# Designing a nanobody against PTS fructose transporter subunit IIA

The target is PTS fructose transporter subunit IIA from Coriobacteriales.

Target sequence: MRYLVMVSHGTLAPGLHSVLKMLGNDAPNILSTSLVDGMGADEYVENVKAMLAPVTADDEVVLLGDILGGSPLTNAMNTLAEKGLLAHTIAFGGMNLPMAMTAMMGLATMDLDSLRQMMLQEGKNGMSELVVPTDDADDEDDDI

Starting nanobody, numbered sequentially along the chain: EVQLVESGGGLVQAGGSLRLSCVASGITTNLKLAAWYRQPPGNERDWVATIGIHLTLYADSVKGRFTVSRDNAKNTLYLQMNSLEPEDTATYYCWDEKRGIWGQGTLVTVSS

Predicted starting complex, target first:
């Protein structure tokens, strides 16, 4: 089984998870949890352990965090290492919706190396400035 | 009740082309996340392609030969299959990820 796991400060991970449920379904292998304001590290780690309880050493994990090097991601990685899953995990910081949607779409069907590359590509491509045509635009500008 | 109906299957010679359709009925929203699968005779279903709102993913065995497209006005998903090979012989199914439903399938036979 392959899992998509999203972790964050605050409600970013649950927020992304809610959009994935809207576009897909409430799949049991798509998981999220938060380090919320006022939560201690021990409580967060216990929540991560509870969330990862169904994940076994034969499973694979795609782990998304809000910030690379942040404690939600670091503690989730430590928990996966304790479960013997480090070699079966790909992990990312800087998650956004295009990245998470790509992970969900390829979760069951793509090899991890290809999925990693596509997730990074789509996450970066999804960060684009919206350019609005000017008032003096001609046909050439409109045709693009 | 939501139903998916595939059509367009048939017999084709190797190197040929075929276009499959999947018409969704009984829904009020378009197929936002959908897929094509295929089941070769006597085998399990294999993933072919997945179309989402931002991109389309393809199995390695069909990249460059198959193309998925969508007509939202008709609530229809298409699979264009080019350069067909005997190994492409299968019953082809469409899948609605949101609703967890399969179509009935359409048989494609590729003769050598």
């Amino acid at each position: 089984m392959r899992y998509l796991v999203m972790v964050s400060h605050g409600t970013l991970a649950p927020g992304l998870h809610s959009v994935l449920k809207m576009l897909g379904n409430d799949a049991p292998n798509i998981l999220s949890t938060s380090l919320v304001d006022g939560m201690g590290a021990d409580e967060y780690v216990e929540n991560v352990k509870a969330m990862l309880a169904p994940v076994t050493a034969d499973d694979e994990v795609v782990l998304l965090g809000d910030i690379l090097g942040g404690s939600p991601l670091t503690n989730a990685m430590n928990t996966l290492a304790e479960k013997g899953l480090l070699a079966h995990t790909i992990a990312f910081g800087g998650m956004n919706l295009p990245m998470a949607m790509t992970a969900m779409m390829g979760l069951a069907t793509m090899d991890l190396d290809s999925l990693r590359q596509m997730m990074l590509q789509e996450g970066k491509n999804g960060m684009s400035e919206l350019v609005v045509p000017t008032d003096d635009a001609d046909d050439e500008d409109d045709d693009i | 009740e939501v139903q998916l109906v595939e059509s367009g299957g048939g017999l084709v010679q190797a190197g040929g082309s075929l276009r499959l359709s999947c018409v969704a009925s009984g829904i009020t929203t378009n197929l936002k996340l959908a897929a094509w699968y295929r089941q070769p005779p006597g085998n399990e279903r294999d993933w072919v392609a997945t179309i989402g709102i931002h991109l389309t993913l393809y199995a390695d065995s069909v990249k460059g030969r198959f193309t998925v497209s969508r007509d939202n006005a008709k609530n229809t998903l298409y699979l264009q299959m080019n350069s067909l090979e005997p190994e492409d012989t299968a019953t082809y199914y469409c899948w609605d990820e949101k609703r967890g439903i399969w179509g009935q399938g359409t048989l494609v036979t590729v003769s050598s």

Every structure and outcome here is a computed prediction, untested by experiment.

1. The first design swaps L to I at position 55 and L to Y at position 57, both in the binder's CDR2 loop. In the starting nanobody, our reference, L55 rests against target M105 and E122, and L57 against target M105 and M110. Once these swaps are introduced, the predicted interaction weakens sharply. The binder can no longer be placed reliably, so there are no new contacts to read. Isoleucine's early branch or tyrosine's bulky ring may fit poorly around M105.

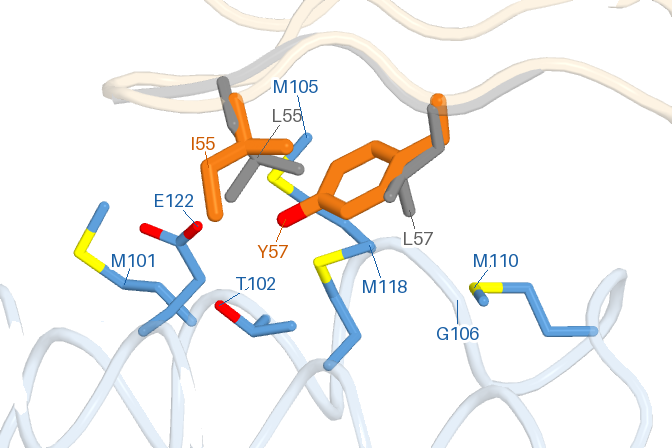
L to I at 55 and L to Y at 57, overlaid on the reference pose near target M105, M110 and E122, with old side chains gray, new ones orange and target residues blue. Dashes in these pictures mark polar contacts in a single prediction; the text goes by what most predictions agree on, which may be fewer bonds.

2. Next come L to D at position 33, in CDR1, and G to L at position 52, in CDR2. Binder L33 leans on target M105, which G52 only grazes. Carrying this pair, the binder is predicted to bind far worse than the reference. No dependable arrangement emerges. A charge beside a greasy methionine could be costly, as could a large side chain where glycine has none.

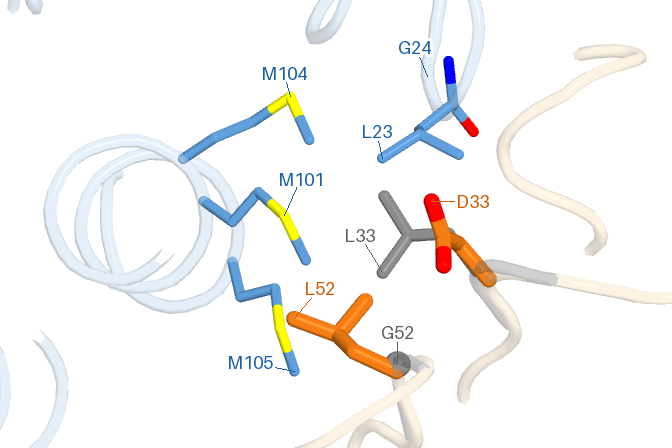
L to D at 33 and G to L at 52, overlaid on the reference pose near target L23, M101 and M105.

3. This design swaps L to F at position 33 and K to P at position 98. Binder L33 touches target M105, while K98, in CDR3, lies against target G24 and hydrogen bonds to the backbone of target K21 and M22. Under these swaps, the interface is expected to become much weaker. Its geometry is uncertain, but proline cannot donate lysine's hydrogen bonds, and phenylalanine may be too large.

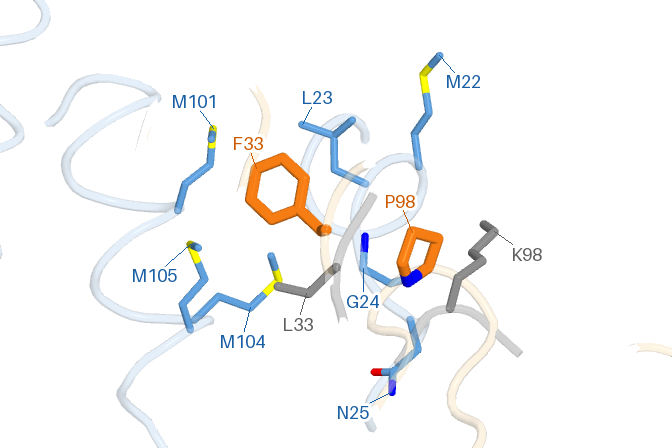
L to F at 33 and K to P at 98, with target M22, G24 and M105.

4. Here the swaps are L to E at position 55 and L to I at position 57. Both binder leucines contact target M105, and L55 also meets target E122. The pair seems to diminish predicted affinity greatly. No trustworthy complex results. The new glutamate may repel E122, although the altered shape at 57 could matter too.

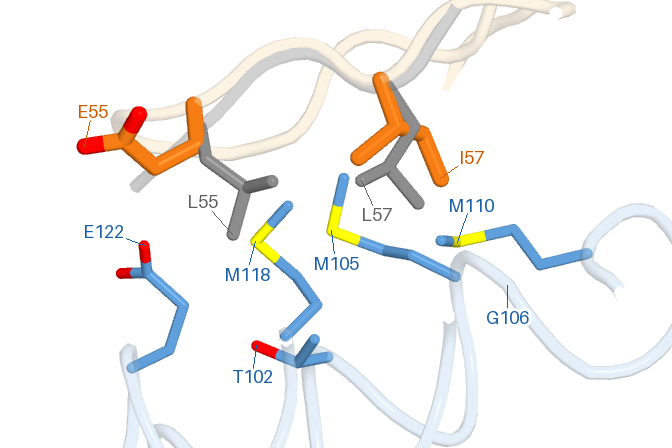
L to E at 55 and L to I at 57, overlaid on the reference pose near target M105, M110 and E122.

5. Now G to V at position 52 accompanies L to I at position 57. Binder G52 skims target M105, and L57 sits against target M105 and M110. So, this variant versus the reference: the variant is predicted to bind far more weakly. Its position on the target is unresolved. Both new residues branch close to the backbone, which may crowd CDR2.

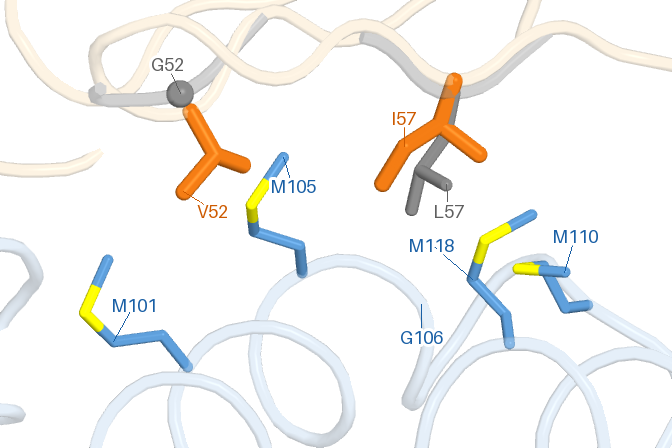
G to V at 52 and L to I at 57, overlaid on the reference pose near target M101, M105 and M110.

6. This design swaps T to S at position 50, in CDR2, and E to N at position 97, in CDR3. Binder T50 brushes target M105, and E97 shares a backbone hydrogen bond with target N25. Once both swaps are in, the modelled interaction weakens greatly. With no reliable placement, contacts cannot explain why such modest changes cost so much.

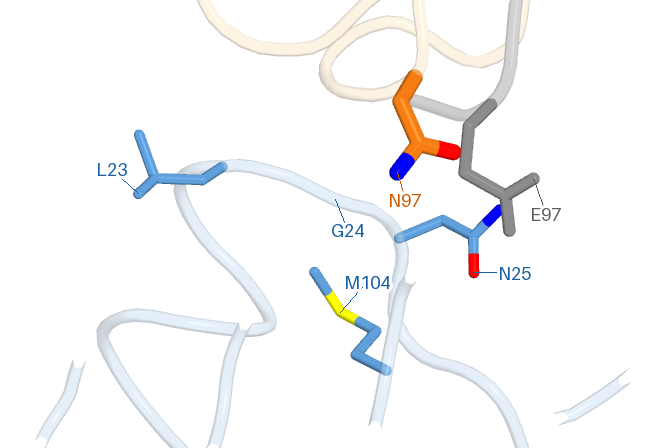
E to N at 97, with target L23, G24 and N25.

7. The swaps here are L to I at position 33 and G to N at position 52. Binder L33 presses on target M105, while G52 hardly reaches it. Carrying these, the binder is expected to bind much worse than the reference. It finds no convincing seat on the target. Asparagine may be too large or polar at 52, though isoleucine's share is unknown.

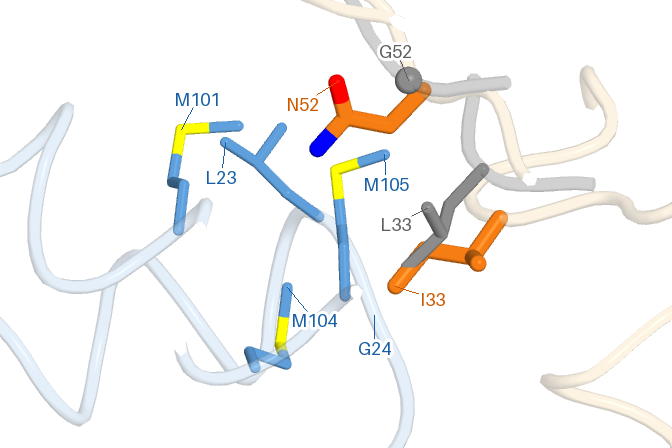
L to I at 33 and G to N at 52, with target L23, M101 and M105.

8. Next, L to F at position 33 is paired with L to N at position 57. Both binder leucines touch target M105, and L57 also reaches target M110. Under this pair, the computed interface becomes far weaker. The new contacts cannot be trusted, but a short polar residue at 57 probably gives up hydrophobic contact, and the ring at 33 may again be too bulky.

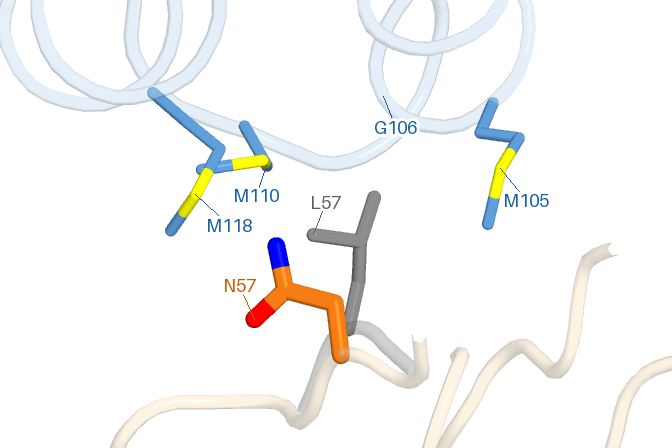
L to N at 57, overlaid on the reference pose near target M105, M110 and M118.

9. This design swaps L to R at position 55 and L to F at position 57, replacing leucines that together cover target M105, M110 and E122. The combination seems to diminish predicted affinity severely. Arginine could in principle pair with E122, but no credible complex supports that. Either larger side chain may be hard to accommodate.

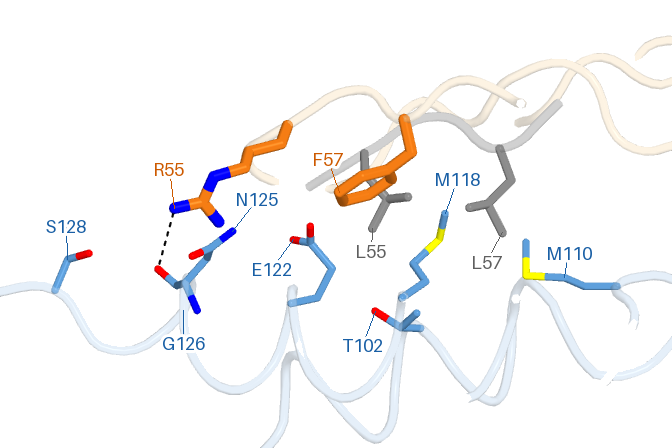
L to R at 55 and L to F at 57, with target M110, M118 and E122.

10. Here G to R at position 52 joins L to I at position 55. Binder G52 has only a glancing contact with target M105, while L55 lies against target M105 and E122. So, against the reference, this variant is predicted to bind much more weakly. Where it would sit is unclear. A long, charged residue at 52 plausibly clashes with the methionine patch, and isoleucine may add to the cost.

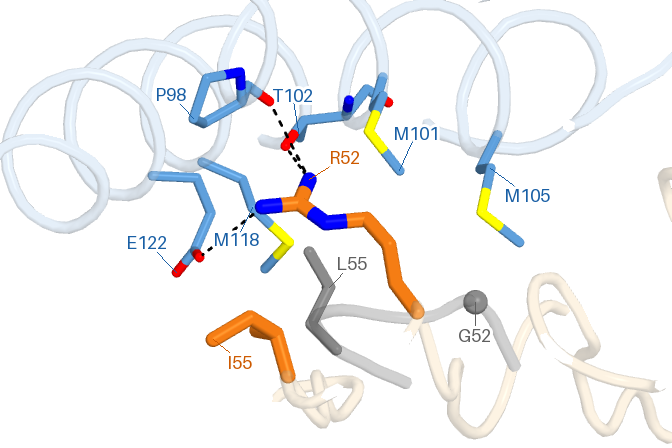
G to R at 52 and L to I at 55, with target M101, M105 and E122.

11. The next swaps are K to M at position 32, in CDR1, and H to V at position 54, in CDR2. Binder K32 grazes target L23, while H54 touches target M101 and E122 and hydrogen bonds to target T102. Once these are introduced, the predicted interaction weakens drastically. No clear binding mode appears. Both swaps remove side chains capable of hydrogen bonding, which may be the cause. The starting nanobody remains the reference.

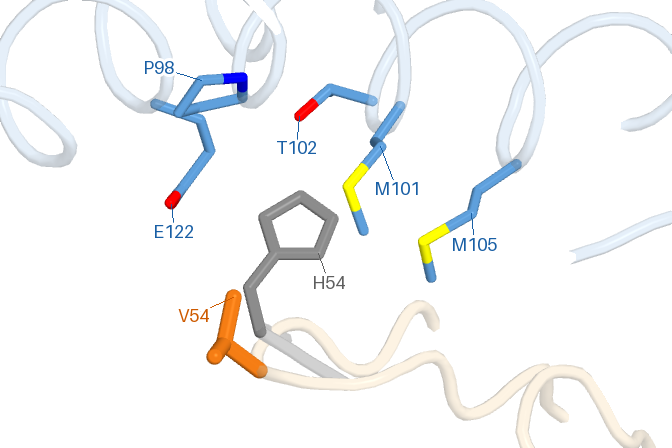
H to V at 54, with target M101, T102 and E122.

12. This design swaps L to V at position 33 and L to M at position 55. Both binder leucines contact target M105, and L55 also meets target E122. Carrying the pair, the binder is predicted to bind better than the reference, and it becomes the new reference. V33 still touches M105, while M55 keeps leucine's partners and adds target M101. The binder also shifts: its K32 now lies against target G24 and hydrogen bonds to the backbone of target M22 and G24. In exchange, binder I53 and H54 lose contact with M101, and H54 loses its bond to target T102. Flexible methionine may mould to the target's own methionines, and the smaller valine may let CDR1 settle closer, but neither swap can be credited alone.

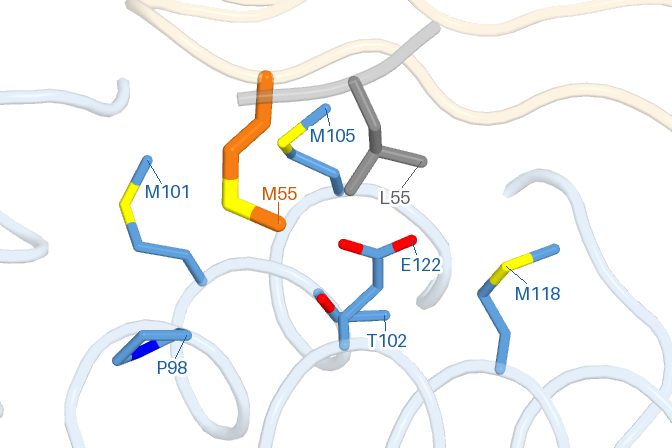
L to M at 55, with target M101, M105 and E122.

13. On that background come G to A at position 52 and G to D at position 100. Binder G52 skims target M105, and G100, in CDR3, has no consistent target contact. Under these swaps, the interface is expected to become stronger, and both carry forward. A52 now nestles against M105, while D100 still lacks a steady partner. Binder K32 gains a hydrogen bond to the backbone of target K21, binder V33 meets target G24, and framework W47 reaches target M118, though binder W95 loses target A108. Alanine's methyl group plausibly fills a gap too small for leucine, valine, asparagine or arginine. An indirect contribution from D100 remains possible.

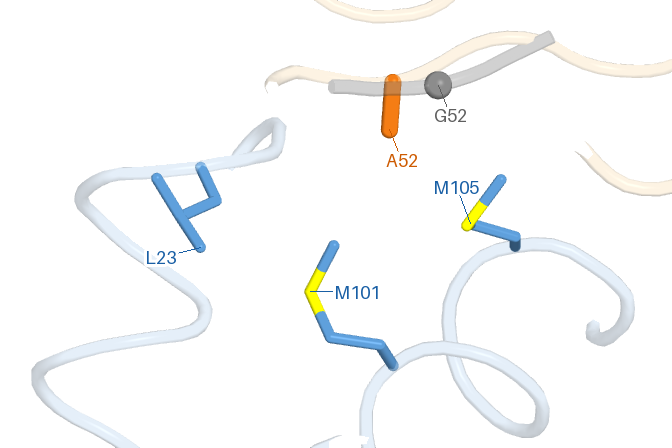
G to A at 52, with target L23, M101 and M105.

14. This design swaps T to A at position 50 and L to G at position 57. In the current reference, binder T50 rests on target M105, and L57 contacts target T102, M105, M118 and E122. The swaps seem to diminish predicted affinity steeply, so neither is kept. The binder's placement becomes unreliable. Trimming both side chains probably uncovers M105, and glycine may also loosen the loop.

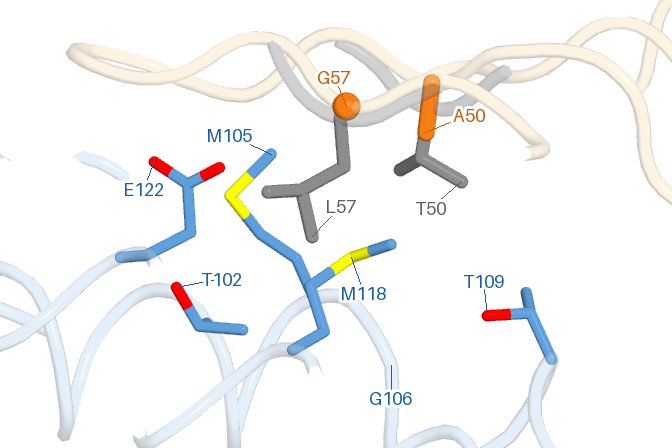
T to A at 50 and L to G at 57, overlaid on the reference pose near target T102, M105, M118 and E122.

15. Here the swaps are A to G at position 52 and T to A at position 56, both in CDR2. Binder A52 sits against target M105, which T56 only brushes. So, this variant versus the reference: the variant is predicted to bind more weakly, and the reference stands. G52 and A56 each touch M105 only lightly. The binder also loses the K32 bond to target K21, the V33 contact with target G24 and the W47 contact with target M118. These same contacts arrive with A52 in design 13 and vanish here despite D100 staying, which points to the methyl group, although the swap at 56 prevents a clean test.

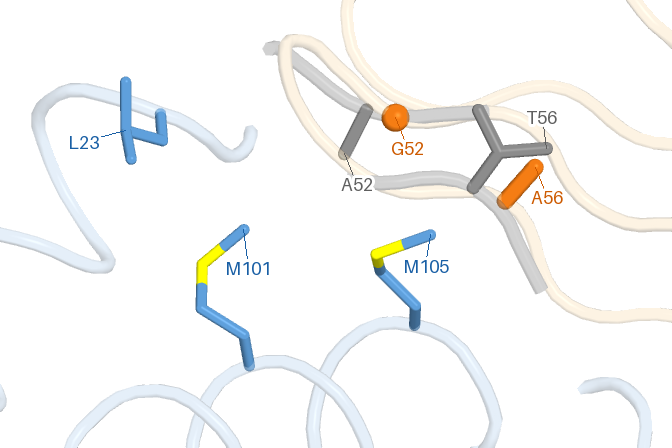
A to G at 52 and T to A at 56, with target L23, M101 and M105.

The best design overall is design 13, which carries L to V at position 33, G to A at position 52, L to M at position 55 and G to D at position 100. It is predicted to bind far better than the starting nanobody, with moderate confidence in the modelled interface.

Final sequence: EVQLVESGGGLVQAGGSLRLSCVASGITTNLKVAAWYRQPPGNERDWVATIAIHMTLYADSVKGRFTVSRDNAKNTLYLQMNSLEPEDTATYYCWDEKRDIWGQGTLVTVSS

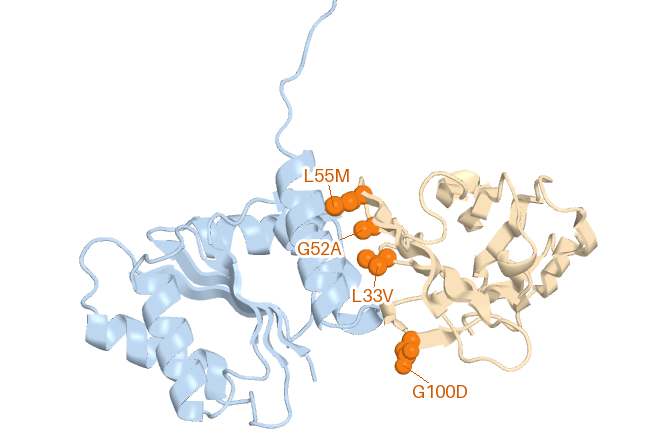
The whole final complex, with the target pale blue, the binder pale orange and the side chains that differ from the start as orange spheres.

The predictions favor a binder that fits closely around target M105 with small or medium, mostly nonpolar side chains. Binder T50, A52, M55 and L57 all meet that residue. The favored combination has a tiny alanine at 52, a flexible methionine at 55 that extends to target P98 and M101, and a leucine at 57 that reaches target T102 and M118. Compact V33 lies against target G24. Two binder tryptophans widen the contact, W47 on target M110 and M118, and W95 on target T109.

Around this patch, the predictions favor polar partners. Binder K32 hydrogen bonds to the backbone of target K21, M22 and G24, and binder I53 pairs backbone to backbone with target L23. Binder E97 hydrogen bonds to target N25, with binder K98 alongside, and binder K63 forms a salt bridge with target E122.

The predictions argue against anything larger than alanine at 52, charged or aromatic residues at 33, charged residues or isoleucine at 55, and replacing L57. Designs that alter binder K32, T50, H54, E97 or K98 also fare badly. Because every swap comes with a partner, these cautions apply most firmly to the combinations tried.